Antibody Fv variants against a DUF4224 domain-containing protein

The target is a DUF4224 domain-containing protein: METEILSDEELAELTGYKARAYQRRWLIDRHWVFVESRGKRPLVGRMYARMKLGVISPTIADPNPPPAAPAWTPDFSRVN

The starting Fv, numbered sequentially along its heavy (H:) and light (L:) chains, is: VH: QVQLQESGPGLVKPSQTLSLTCSFSGFSLSTDKITVGWIRQPSGKGLEWLAYILSSGLEAYNPSLKSRLTISKDTSKNQVSLKITSVTAADTAVYFCARIVKGILVYWGQGTLVTVSS VL: DIQMTQSTSSLSASVGDRVTITCRASQRITGDLAWYQQKPGKAVKLLIYYASSLQSGVPSRFSGSGSGTDYTLTISSLQQEDFATYFCQQNLDTPWTFGQGTKLEIK

Every structure and binding outcome here is a computed prediction, and none has been measured.

Trial 1 makes the mutation H:T35H. In simulations of the complex, the variant binds less favorably than the parent sequence, the best design so far. H:T35, in CDR-H1, has no steady contact with the target, and the histidine variant cannot be placed reliably, so the contacts leave the loss unexplained.

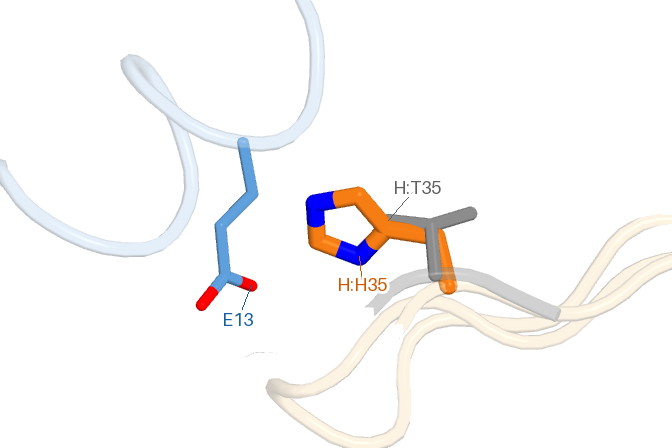
H:T35H beside target E13, with the old side chain gray, the new one orange and the target blue. Dashes in these pictures mark polar contacts in a single prediction; the text follows the consensus of the predictions, so the two can differ.

Trial 2 is H:E59D/L:Y50L. Set against the parent sequence, this variant is a weaker predicted binder. H:E59 in CDR-H2 only grazes target L53 and V55, while L:Y50 in CDR-L2 makes no lasting contact. The variant's pose is uncertain, and neither mutation can be blamed individually.

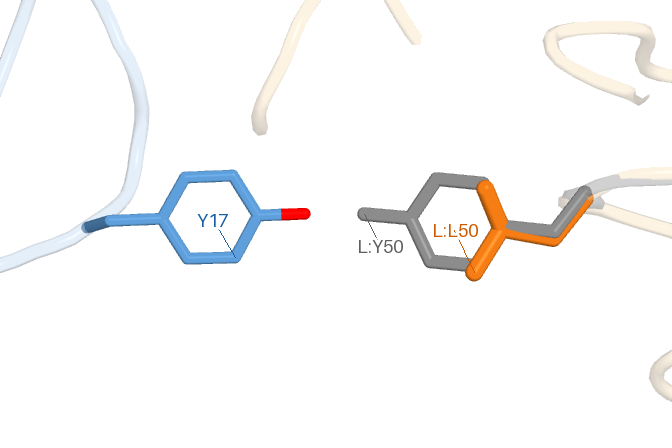
L:Y50L overlaid on the parent pose, with target Y17.

Trial 3, H:K33R/L:D32P, shows reduced binding in the model. In the parent sequence, H:K33 forms a salt bridge with target E9, and L:D32 forms one with target R30. Arginine keeps its position's charge, whereas proline removes the acid and constrains CDR-L1. That could explain the loss, but the mutations are not separated and no dependable pose emerges.

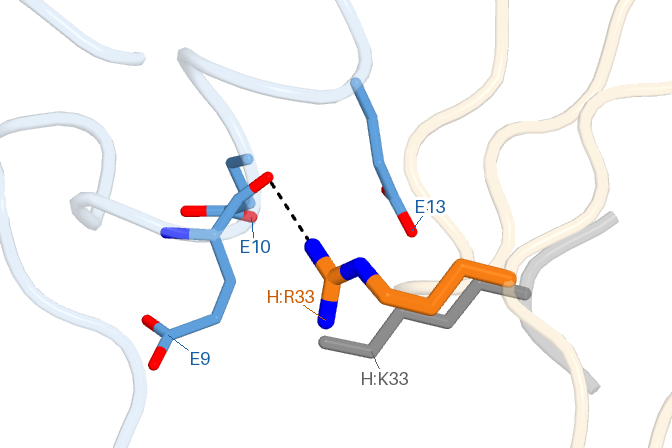
H:K33R with target E9, E10 and E13.

Trial 4 introduces H:T35H/H:G103R, upon which the complex is predicted to form more readily. Neither original residue has a steady contact. Now H:H35 packs against target E13, and H:R103 in CDR-H3 lies against target W26, despite the like charge of target R30 nearby. Elsewhere, H:S56 gains contact with target E9, H:L54 leaves target L14, and H:K102 loses its packing and hydrogen bond with target G16.

Since H:T35H alone is unfavorable, the arginine appears to help when the histidine is present, perhaps by reaching a surface that glycine cannot. It is not tested on its own. Both mutations enter the parent sequence.

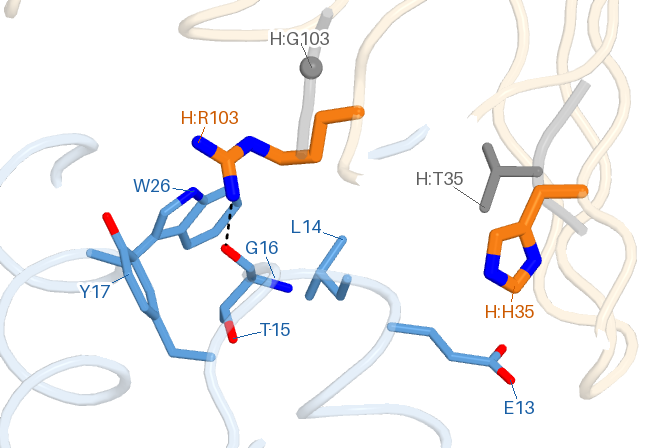
H:T35H/H:G103R with target E13 through Y17 and W26.

Trial 5 is H:D32S. According to the prediction, the variant binds about as well as the parent sequence. Neither aspartate nor serine engages the target steadily from this CDR-H1 position, which probably explains why removing the charge matters little. The mutation is not carried forward.

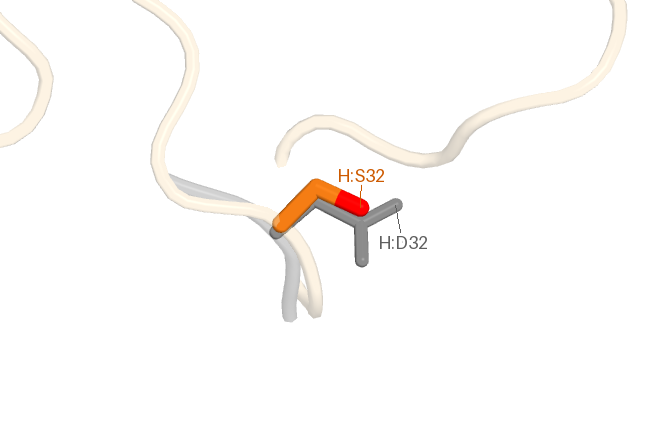
H:D32S, with no target residue close enough to draw.

Trial 6 makes H:L58V, which binds far less favorably than the parent sequence in simulations. H:L58 in CDR-H2 rests against target L14 and L53. Valine is also hydrophobic, but it is shorter and may be unable to reach both leucines. The variant has no well-defined pose to confirm this.

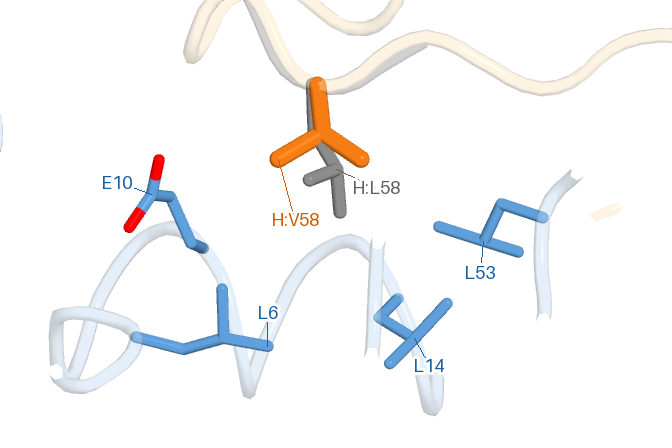
H:L58V overlaid on the parent pose, with target L6, E10, L14 and L53.

Trial 7, L:T94L, gives a much weaker predicted binder than the parent sequence. L:T94 in CDR-L3 only brushes target K52 and L53, and the leucine variant cannot be positioned with confidence. There may be little room for a larger side chain, though such light contacts do not explain so large a loss.

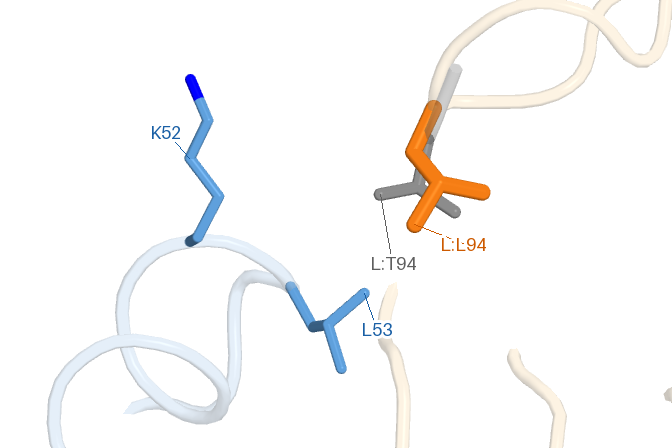
L:T94L with target K52 and L53.

Trial 8, H:H35S, shows reduced predicted binding. Histidine packs against target E13, while the smaller serine scarcely reaches it. This suggests that, with H:R103 present, the ring contributes by filling space beside the glutamate.

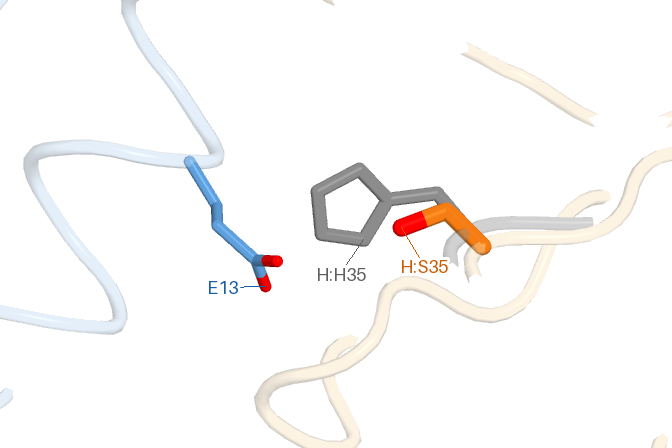
H:H35S with target E13.

Trial 9 introduces H:E59I, and the modelled complex forms more readily. The glutamate only skims target L53 and V55, whereas isoleucine packs against V55. A branched hydrocarbon probably suits this nonpolar spot better than a carboxylate, which prefers to stay hydrated. H:E59I joins the parent sequence.

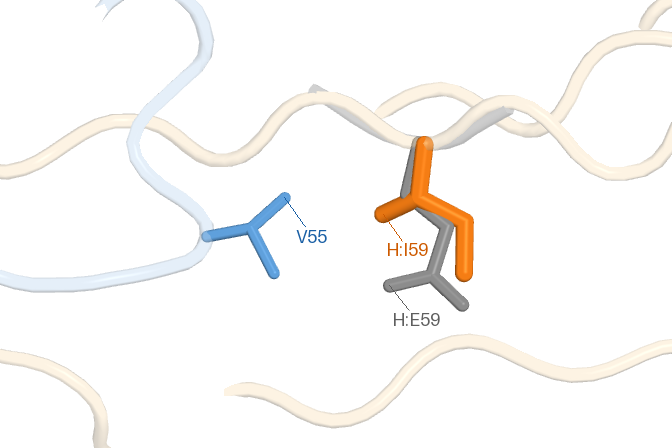
H:E59I with target V55.

Trial 10 is H:S56I, which is predicted to bind far worse than the parent sequence. H:S56 in CDR-H2 sits against target E9 and E10 and hydrogen bonds to target E13 through both backbone and side chain. Isoleucine touches all three glutamates and keeps the backbone bond, but the hydroxyl bond is gone and the pose shifts. Nonpolar bulk seems a poor substitute for a small hydrogen-bond donor on this acidic helix.

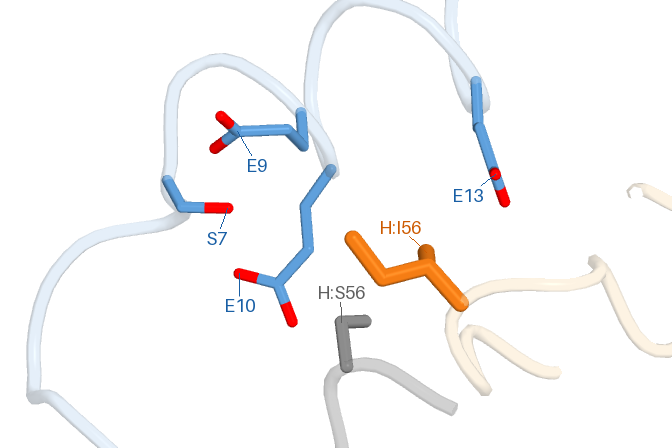
H:S56I with target S7, E9, E10 and E13.

Trial 11 makes H:S56Y. In simulations, the variant binds far less favorably than the parent sequence, and its placement is uncertain. Tyrosine has a hydroxyl, but carries it at the end of a large ring, probably too far out to replace the serine's bond to target E13. Both substitutions here point to a need for a small polar residue.

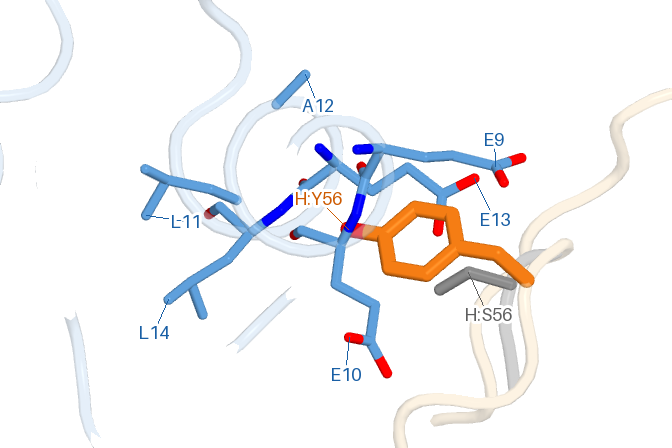
H:S56Y overlaid on the parent pose, with target E9 through L14.

Trial 12 is H:H35N. Set against the parent sequence, it is a weaker binder in the model. Asparagine can mimic some of histidine's hydrogen bonding, yet like serine it makes only glancing contact with target E13. Polarity alone apparently does not replace the packing of the ring.

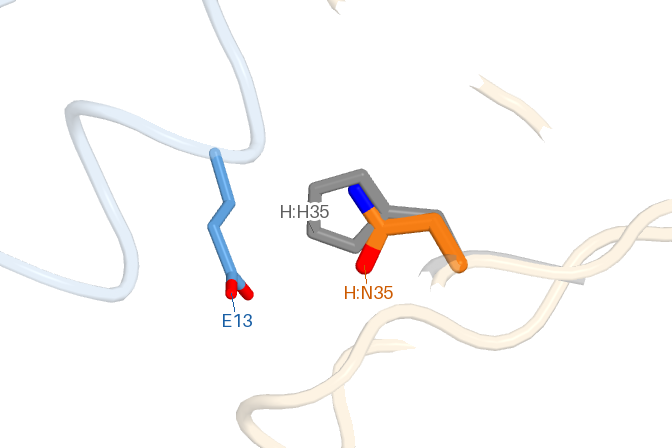
H:H35N with target E13.

Trial 13, H:H35Y/H:R103E, shows greatly reduced predicted binding. In the current parent sequence, H:H35 meets target E13, while H:R103 lies against target W26 and hydrogen bonds to the backbone of target T15. Glutamate would remove the like charge near target R30, but it cannot donate that bond, and tyrosine may be too large for the histidine's place. With no reliable pose and both changes made together, the cause stays open.

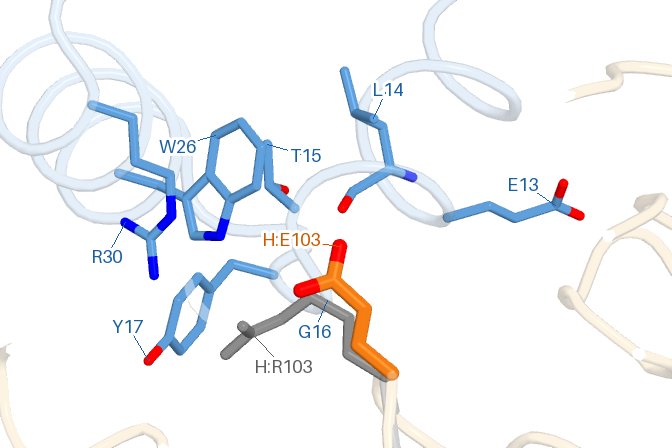
H:R103E overlaid on the parent pose, with target residues including T15, W26 and R30.

Trial 14 introduces H:Y61W, upon which the complex is expected to form much less readily. H:Y61 makes a backbone-to-backbone hydrogen bond with target L53 and rests on target G54 and V55. Tryptophan could make the same backbone bond, so its wider ring is the likelier problem, although the model does not settle on a pose.

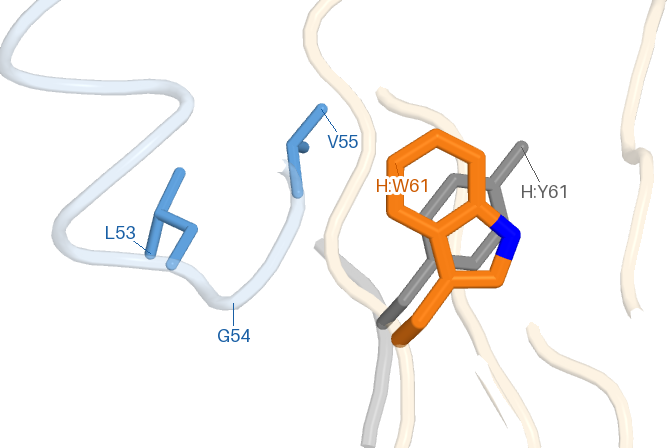
H:Y61W with target L53, G54 and V55.

Trial 15 is H:L54A. According to the prediction, it binds far worse than the parent sequence. H:L54 in CDR-H2 packs against target E13, and alanine would remove most of that surface. The variant cannot be placed with confidence, but the result suggests that this glutamate needs packing around it as well as hydrogen bonds.

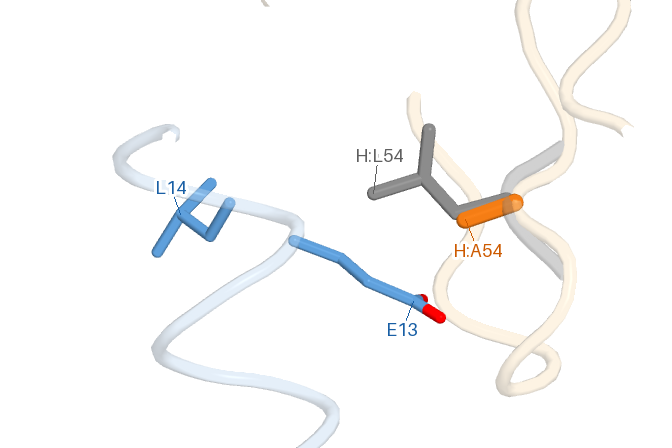
H:L54A overlaid on the parent pose, with target E13 and L14.

Trial 16 makes L:L92F, which binds far more favorably than the parent sequence in simulations. This CDR-L3 leucine packs against target R30 and hydrogen bonds to it through its own backbone. Phenylalanine keeps both interactions and also reaches target D29, so its broad, flat ring probably covers this part of the helix better. The gain comes even though H:S55 loses a hydrogen bond to target E13 and H:R103 loses its packing with target W26. L:L92F joins the parent sequence.

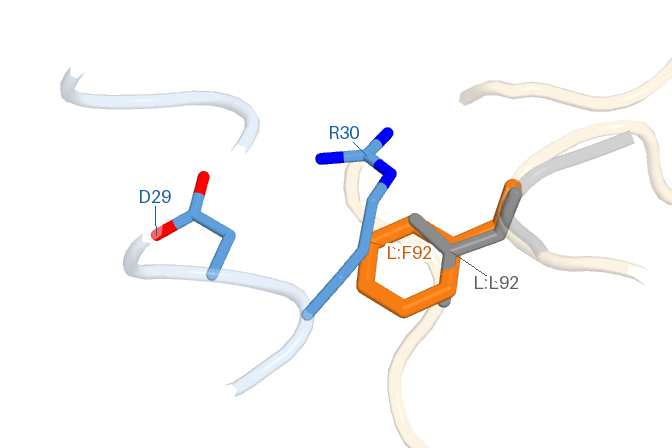
L:L92F with target D29 and R30.

Trial 17, H:Y52F/H:L58E, gives a much weaker predicted binder than the parent sequence. H:Y52 lightly touches target L14 and L53, the same pair that H:L58 packs against. Placing a charge beside those leucines is a plausible cost. However, the variant's pose is unresolved, and loss of the tyrosine hydroxyl may also contribute.

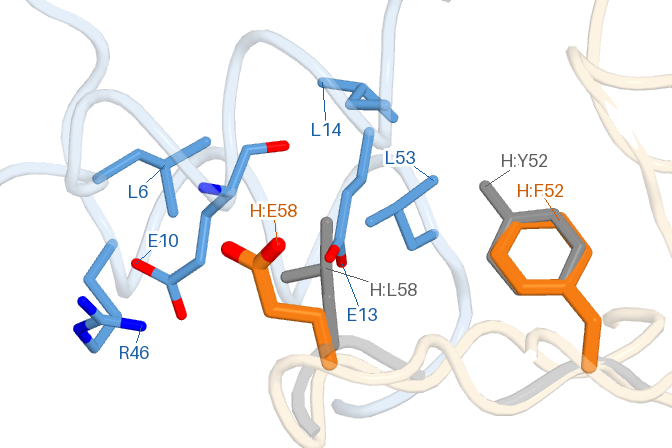
H:Y52F/H:L58E overlaid on the parent pose, with target residues including L14 and L53.

Trial 18, H:L54I/L:F92I, shows greatly reduced binding in the model and yields no trustworthy pose. Isoleucine branches close to the backbone, which could disturb the fit of H:L54 against target E13. It also lacks the ring that L:F92 lays across target D29 and R30. Either change, or both, may be responsible.

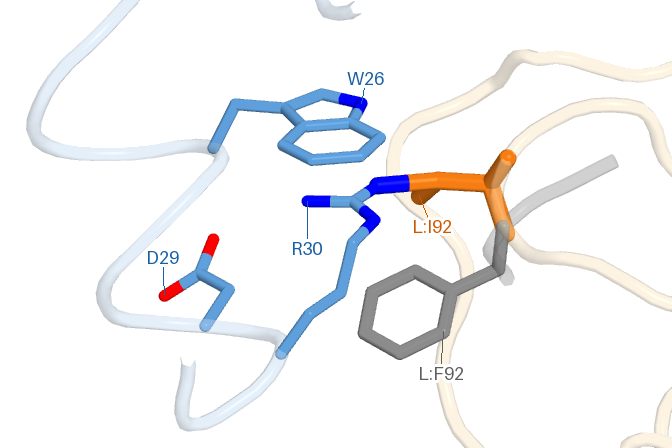
L:F92I with target W26, D29 and R30.

The best design overall is that of trial 16, carrying H:T35H/H:E59I/H:G103R/L:L92F. It is predicted to bind far better than the starting Fv, with a confidently modelled interface. Its sequence is: VH: QVQLQESGPGLVKPSQTLSLTCSFSGFSLSTDKIHVGWIRQPSGKGLEWLAYILSSGLIAYNPSLKSRLTISKDTSKNQVSLKITSVTAADTAVYFCARIVKRILVYWGQGTLVTVSS VL: DIQMTQSTSSLSASVGDRVTITCRASQRITGDLAWYQQKPGKAVKLLIYYASSLQSGVPSRFSGSGSGTDYTLTISSLQQEDFATYFCQQNFDTPWTFGQGTKLEIK

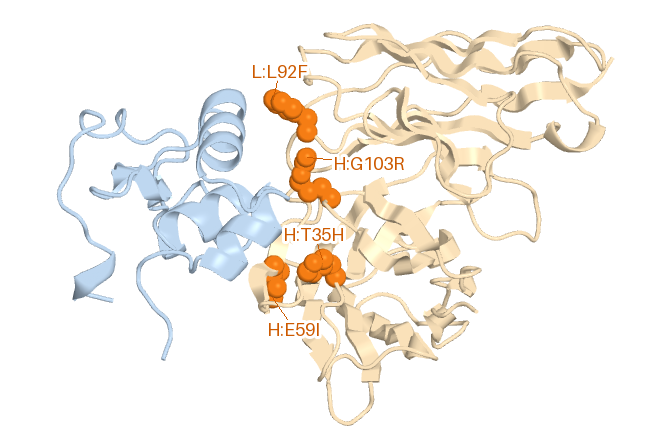
The whole final complex, with the target pale blue, the binder pale orange and the side chains that differ from the start as orange spheres.

The predictions favor a binder that engages three parts of this target. On the acidic helix, they favor a positive H:K33 opposite target E9, a small hydrogen-bonding H:S56 at target E13, and packing around that glutamate from H:L54 and H:H35. The histidine is favored in company with H:R103, which bonds to the backbone of target T15. On the nonpolar patch of target L14, L53 and V55, they favor hydrophobic side chains at H:L58, H:I59 and H:A60, together with the ring and backbone bond of H:Y61. Around target D29 and R30, they favor an aromatic L:F92, with L:D32 supplying a salt bridge to R30 and L:D93 packing against it.

The same predictions argue against bulk at H:56, larger residues at H:61 or L:94, shorter ones at H:54 or H:58, and small polar replacements for H:H35 once H:R103 is present. Acids at H:58 or H:103 and proline at L:32 also look unfavorable, though each appears only alongside a second mutation.